Minibinder designs against a Bacillus cell wall-binding protein

The target is a cell wall-binding protein from Bacillus.

Target sequence: MKKIFKNLTIAAVAVASLVTLTPNDKAEAATTGWQTLWGNCKVRIWVDAYTYTKGATTIDTWAEQNGACGRLDYEAYLRVGQGHFTESQVTGSFTGRSNTKSLYLRPIRNAGLNSGSSARVEYNFYNGNFAQSHNITVY

Starting binder sequence: SVESQARAHYRQFRSLEKQFKKLKKKSPFTSKKAKKLVKQILELGSIVYNQILDVHEDIQSGKKSEKEIKKQLKKLSKSLKKLKKLIKKLAKEA

The two are predicted to dock like this:
Amino acid sequence: MKKIFKNLTIAAVAVASLVTLTPNDKAEAATTGWQTLWGNCKVRIWVDAYTYTKGATTIDTWAEQNGACGRLDYEAYLRVGQGHFTESQVTGSFTGRSNTKSLYLRPIRNAGLNSGSSARVEYNFYNGNFAQSHNITVY
Amino acid sequence: SVESQARAHYRQFRSLEKQFKKLKKKSPFTSKKAKKLVKQILELGSIVYNQILDVHEDIQSGKKSEKEIKKQLKKLSKSLKKLKKLIKKLAKEA
């Protein structure tokens, strides 16, 4: 009860209070604006933080469409720093909002790509269509 | 269209990225020539990726003319050809 009530109160108050109480509006900035793939088809990307400290093991992410895309298939991955090529970490499909997926940070750190590097989560929707998260930092 | 060309260039870039990762997974690239090629591919890959982002953002924003975006696409096409050649050279060292 306290967890559920607290979560509901935080969600409702957090939307209004993050606008008024947190100058950087972290919760709102975690979701991108709508990005056009083609025609009227638009998507937006969520990630669960701007900064992933050394204690973080994953980036959690979802994508959402505006309803004009039909079923979207995707791969998603972390793109890090200048010119780093990365592998697809997750795949899926959705008609509204995707399931939340986790991108694991250990392979990125083992490759030496984590030294405060600027990064984005990138969704490849195939056929040359892609969208990205806001910039994030991985330590 | 500029959108169609931008999508084609992104597809080509993703294909080249996958080829490069496959090569790196199969080979340690111990020679001096191979290590130099890997460095050149990473540097040019960054340039190509930033050119793709610039085109993508400029198309999304609508703030650039079609003529300006076509100029960006020509530059991107040349960079992609150069990247493809470097990856081919690296494959010969594997």

Nothing here has been tested in an assay; all structures and effects on binding are a model's predictions.

The first design makes Y10I and E17D in the binder's first helix and is far inferior to the starting design by the score. Y10 hydrogen-bonds to target Y77 and E122 and lies against N124, G128 and F130, while E17 forms a salt bridge with target R79 and touches F85. The mutant has no reliable placement on the target. Isoleucine lacks both the ring and the hydroxyl, and aspartate shortens the acid's reach, but their effects cannot be separated.

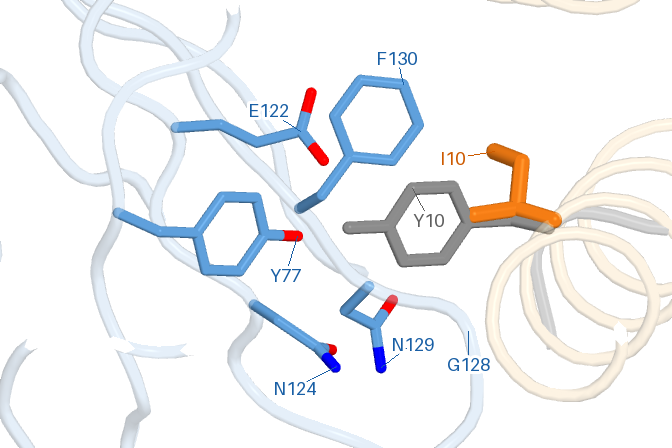
Y10I overlaid on the parent's pose near target Y77, E122 and F130, with the old side chain gray, the new one orange and target residues blue. The close-ups each come from a single predicted structure, whose polar contacts are dashed; the discussion ignores those that don't recur across predictions.

K21A with L23I, also in the first helix, is superior by the score. K21 hydrogen-bonds to the backbone of target F85 and rests against F85 and E87, whereas alanine makes no lasting contact. Position 23 stays off the target with either side chain, and binder S46 loses touch with target Q82. The contacts do not explain the gain, though alanine's preference for helices may contribute. Both mutations are carried forward in the new parent.

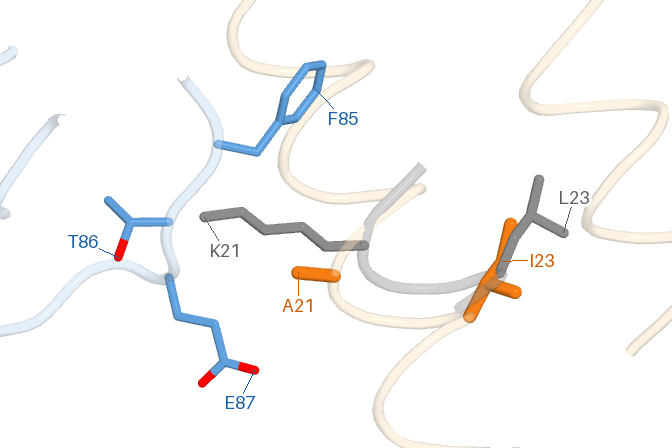
K21A and L23I, shown with target F85, T86 and E87.

Pairing Y10D with I52P gives a design that scores far below the parent. The model cannot settle on a bound arrangement. Aspartate removes the aromatic ring at binder position 10 and would put a negative charge near target E122. Proline replaces a second-helix side chain that leans on target F130, and it probably distorts that helix. Either could be enough.

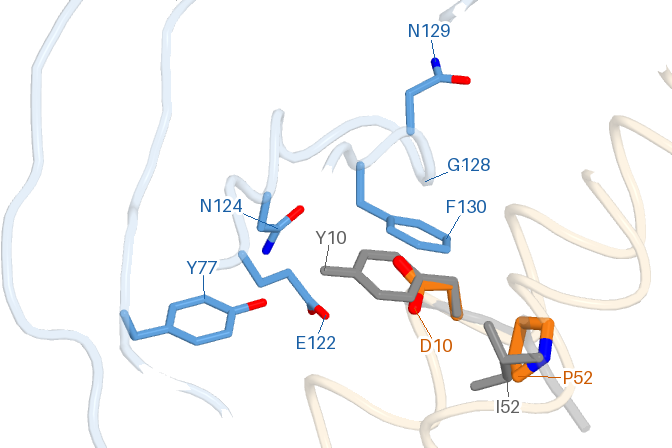
Y10D and I52P overlaid on the parent's pose near target Y77, E122 and F130.

With R14E and F20W, the score is about level with the parent's. Binder R14 forms a salt bridge with target E75 and both hydrogen-bonds to and lies against Y77, although it sits near the like charge of R79. E14 instead hydrogen-bonds to target N124, and W20 gives up the contact F20 has with F85.

The binder also shifts. Its F13 and the backbone of L42 reach target Q82, and E17 bonds to the backbone of H84, while Y10 loses Y77 and N124 and K18 loses its salt bridge to E75. The new contacts may roughly offset the old ones. The parent is kept.

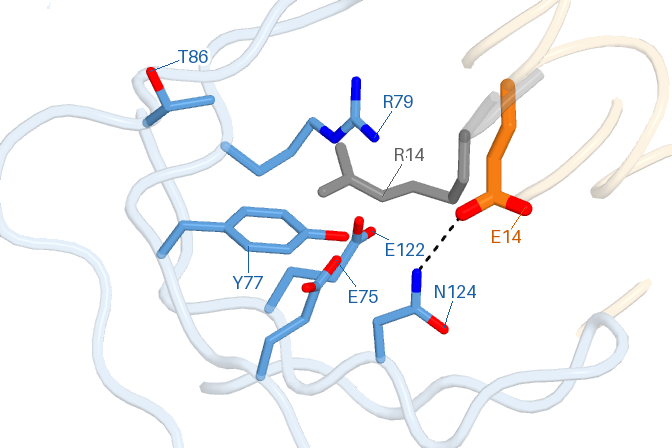
R14E among target E75, Y77, R79 and N124.

R14P and F20L at the same positions are far inferior by the score. No dependable complex emerges. Proline cannot supply arginine's bonds to target E75 and Y77, and it likely disrupts the first helix in the middle of its binding face. Leucine also removes the ring that meets target F85, so proline cannot take all the blame.

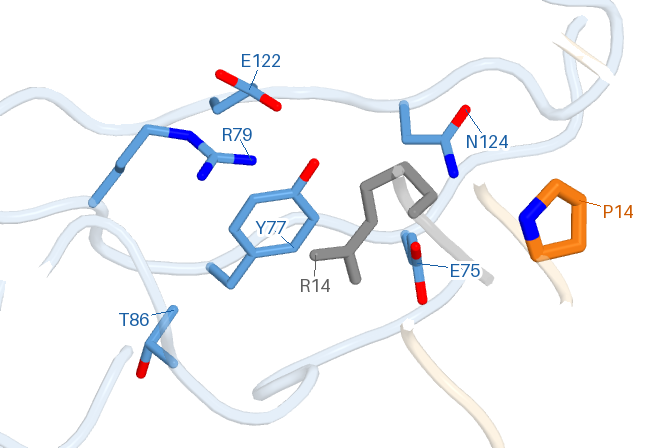
R14P overlaid on the parent's pose beside target E75, Y77 and R79.

The next design combines K18E and Y49R, and its score falls far short of the parent's. Its position on the target is uncertain. Binder K18 pairs with target E75, while Y49, in the second helix, lies along R79 and hydrogen-bonds to Q132. The mutations would set an acid against E75 and an arginine against R79, so repulsion at either site is a plausible cause.

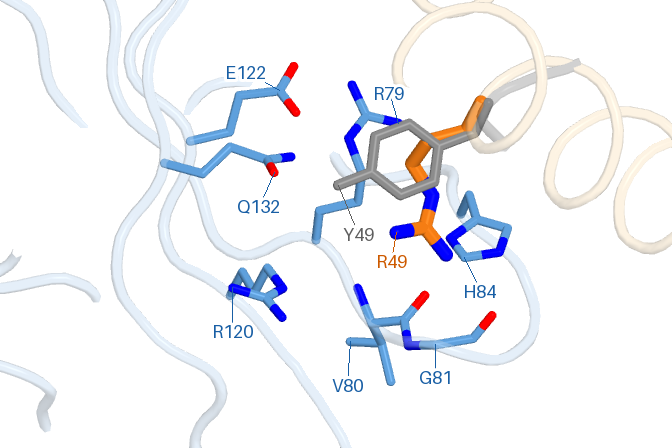
Y49R overlaid on the parent's pose near target R79, E122 and Q132.

R14F together with E17D is also far inferior by the score. Here the binder still docks: F14 sits against target E75, Y77 and N124, and D17 keeps both the salt bridge to R79 and the contact with F85. The visible loss is arginine's salt bridge and hydrogen bond, which suggests that a nonpolar ring is a poor substitute beside the target's acid. The shorter D17 may carry a cost that its contacts do not show.

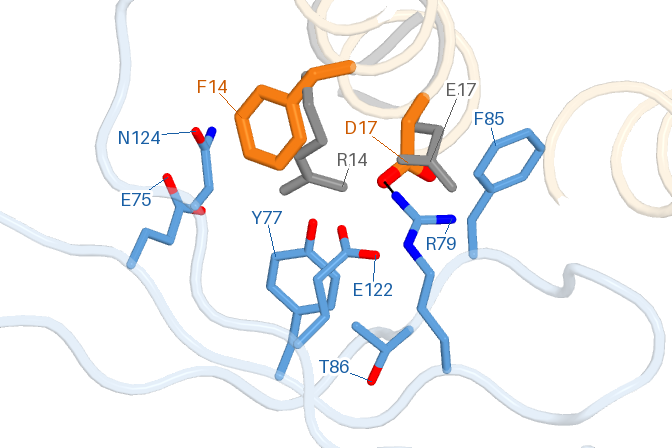
R14F and E17D with target E75, Y77, R79 and F85.

Combining R14E with F20L leaves the score far below the parent's. The model finds no convincing placement. This design differs from the level-scoring R14E and F20W design only at binder position 20, so tryptophan is much better than leucine when E14 is present. Since W20 has no persistent target contact, the reason is unclear; a large aromatic residue may support the binder's own fold or the shifted pose.

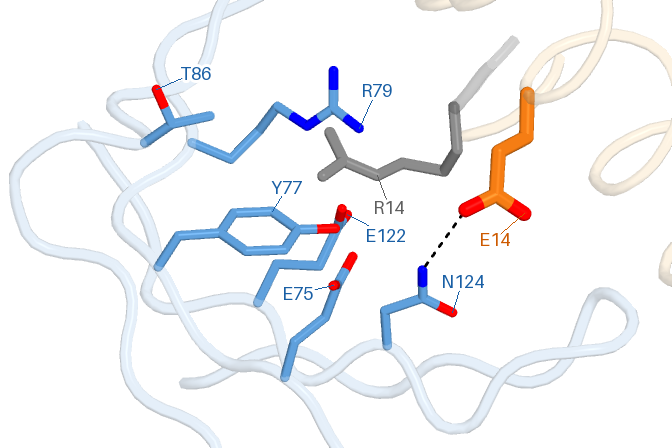
R14E shown with target E75, Y77, R79 and N124.

By the score, Y49W with I52Y is far inferior to the parent. The binding geometry becomes unreliable. Both mutations enlarge second-helix side chains that already meet the target, Y49 at R79 and Q132, and I52 at F130. Crowding is a reasonable guess, and tryptophan also lacks the hydroxyl that tyrosine can offer Q132.

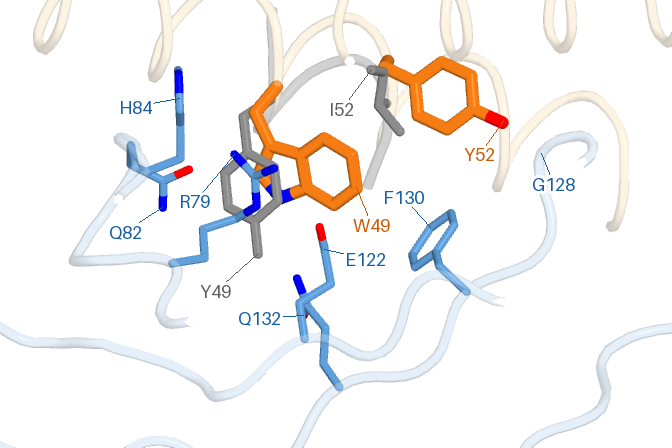
Y49W and I52Y near target R79, F130 and Q132.

E17D and Q60K together lower the score by a wide margin. No well-defined complex is predicted. Binder Q60 hydrogen-bonds to the backbone of target T36, and lysine would exchange that neutral amide for a flexible, charged group. Every design with E17D has fared much worse, which casts suspicion on shortening the partner of target R79, but it always comes with another mutation.

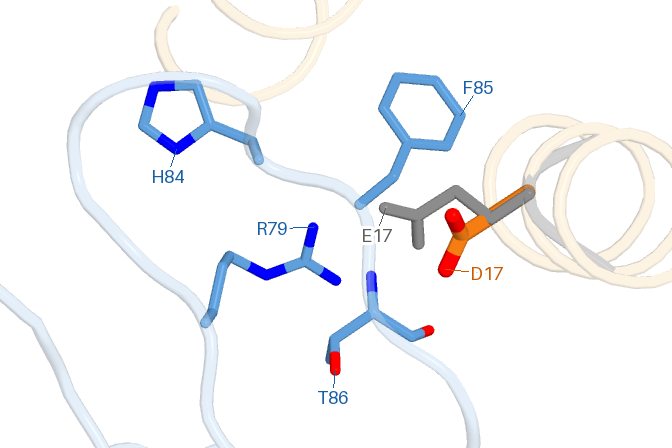
E17D overlaid on the parent's pose beside target R79 and F85.

A design carrying Y10R and H56F is far inferior by the score. Again the model cannot place the binder with confidence. Arginine could in principle pair with target E122, but it would not reproduce tyrosine's flat ring against N124, G128 and F130. Phenylalanine removes the polar character of binder H56, which also touches F130. Isoleucine, aspartate and arginine at position 10 all accompany large drops, suggesting that the site needs tyrosine's combination of ring and hydroxyl.

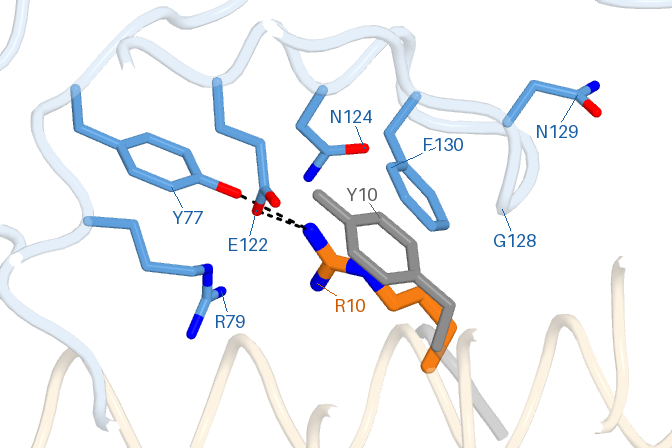
Y10R among target Y77, E122, N124 and F130.

R7K with L42M leaves the score essentially unchanged. Like R7, binder K7 touches target G128 and hydrogen-bonds to N129; it also nestles against N129 and bonds to the backbone of L37. In the second helix, M42 meets target H84 where L42 meets F85, and binder R11 loses its hydrogen bond to the N127 backbone. Both substitutions preserve the side chain's general character, which may be why they are tolerated. Neither is carried forward.

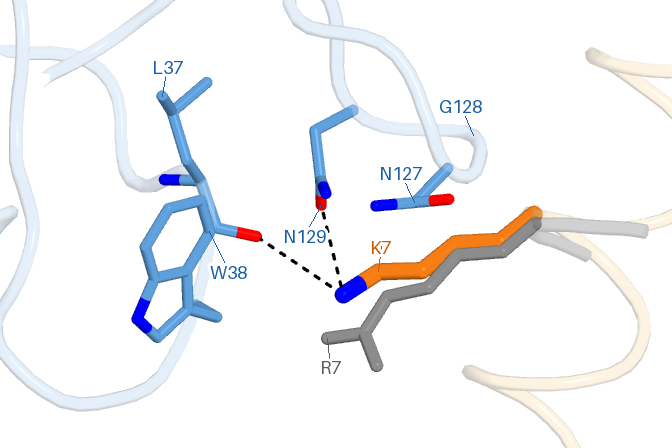
R7K beside target L37, G128 and N129.

The score drops far below the parent's with E17A and L53W. The mutant has no trustworthy docked structure. Alanine cannot form the salt bridge from binder position 17 to target R79, and tryptophan adds considerable bulk where L53 already rests on target F130. Lost charge pairing, crowding or both could be responsible.

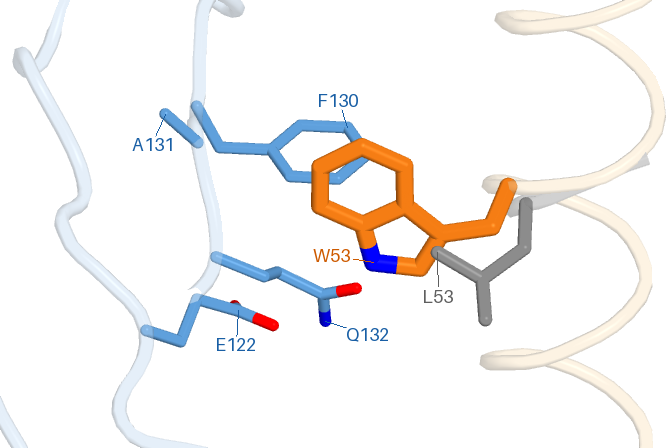
L53W overlaid on the parent's pose near target E122, F130 and Q132.

Y49H and H56K, both in the second helix, make a design that is superior by the score. Binder H49 stays against target R79 and trades tyrosine's hydrogen bond to Q132 for bonds to R79 and E122. K56 keeps the contact with target F130 and adds a hydrogen bond to its backbone, while binder L42 gains a contact with H84.

Histidine is compact and can both donate and accept hydrogen bonds, which seems to suit a site between opposite charges better than arginine or tryptophan. Lysine offers a nonpolar stem for F130 and an amine for the backbone. The credit cannot be divided, and both mutations pass into the new parent.

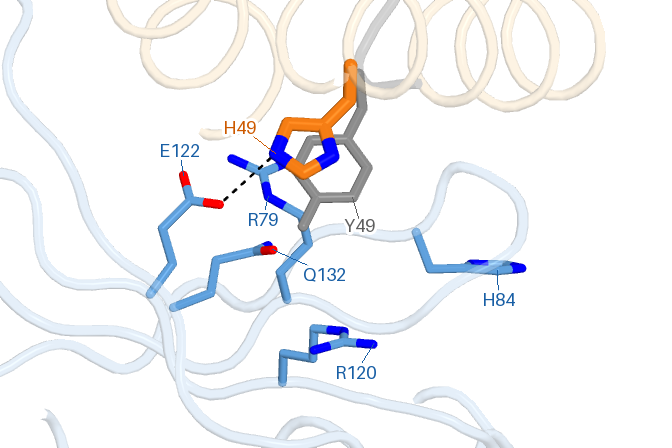
Y49H with target R79, E122 and Q132.

Adding K36R and S46Q proves far inferior by the score. Binder position 36 makes no regular target contact as either residue. In this parent S46 touches target Q82, and Q46 keeps that contact while extending to G81. Little in these contacts accounts for so large a drop.

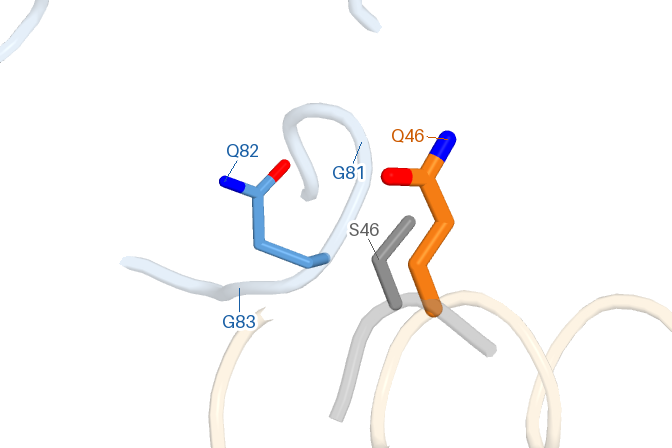
S46Q beside target G81, Q82 and G83.

R14M with L53I is inferior to the parent by the score, plainly though less severely. Binder M14 still lies against target Y77 but loses the hydrogen bond to it and the salt bridge to E75. I53 retains the contact with target F130. Elsewhere, binder S46 gains a bond to the G81 backbone and H49 loses its bond to R79. As with F14, nonpolar contact seems not to replace arginine's polar interactions, although L53I may contribute.

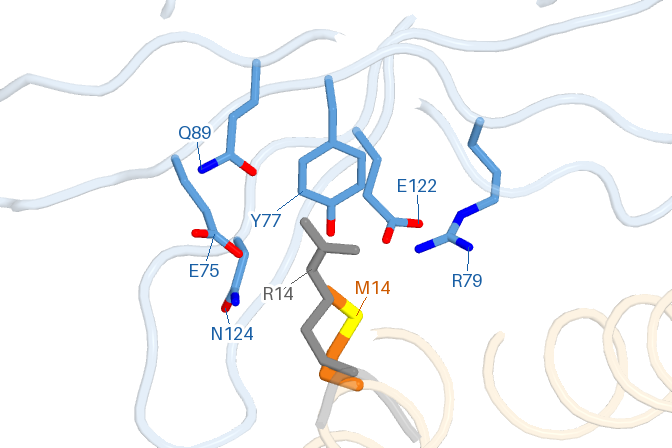
R14M among target E75, Y77 and R79.

The best design overall carries K21A, L23I, Y49H and H56K. It is superior to the starting design by the score, and its interface is predicted with confidence.

Final binder sequence: SVESQARAHYRQFRSLEKQFAKIKKKSPFTSKKAKKLVKQILELGSIVHNQILDVKEDIQSGKKSEKEIKKQLKKLSKSLKKLKKLIKKLAKEA

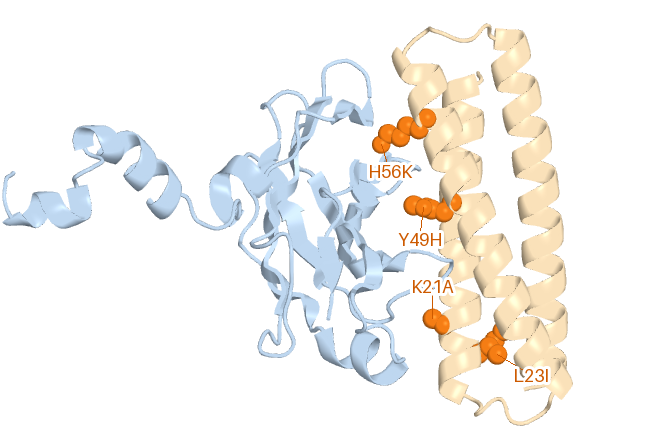
The final complex, with the target pale blue, the binder pale orange and the side chains that differ from the start as orange spheres.

The predictions favor a binder that matches the polar groups on the target's strands. On the binder's first helix, that means tyrosine at 10 for target Y77 and E122, positive residues at 14 and 18 for E75, and glutamate at 17 for R79. Arginine is the safest choice at 14; glutamate holds level only alongside W20 in a shifted pose. Position 20, near target F85, seems to prefer an aromatic residue. Position 7 accepts arginine or lysine by the loop at target G128, and the contacts of K21 are dispensable.

On the second helix, the predictions favor histidine at 49 for target R79 and E122, together with lysine at 56 for F130 and its backbone. Moderate nonpolar side chains, I52 and L53, also rest on F130, while S46 and Q60 are best kept for target Q82 and the T36 backbone. The changes to avoid are prolines in the helices, large rings at 52 or 53, nonpolar replacements for R14, shortening or removing E17, and new like charges facing target E75 or R79. Because the mutations all come in pairs, most of these single-position preferences remain inferences.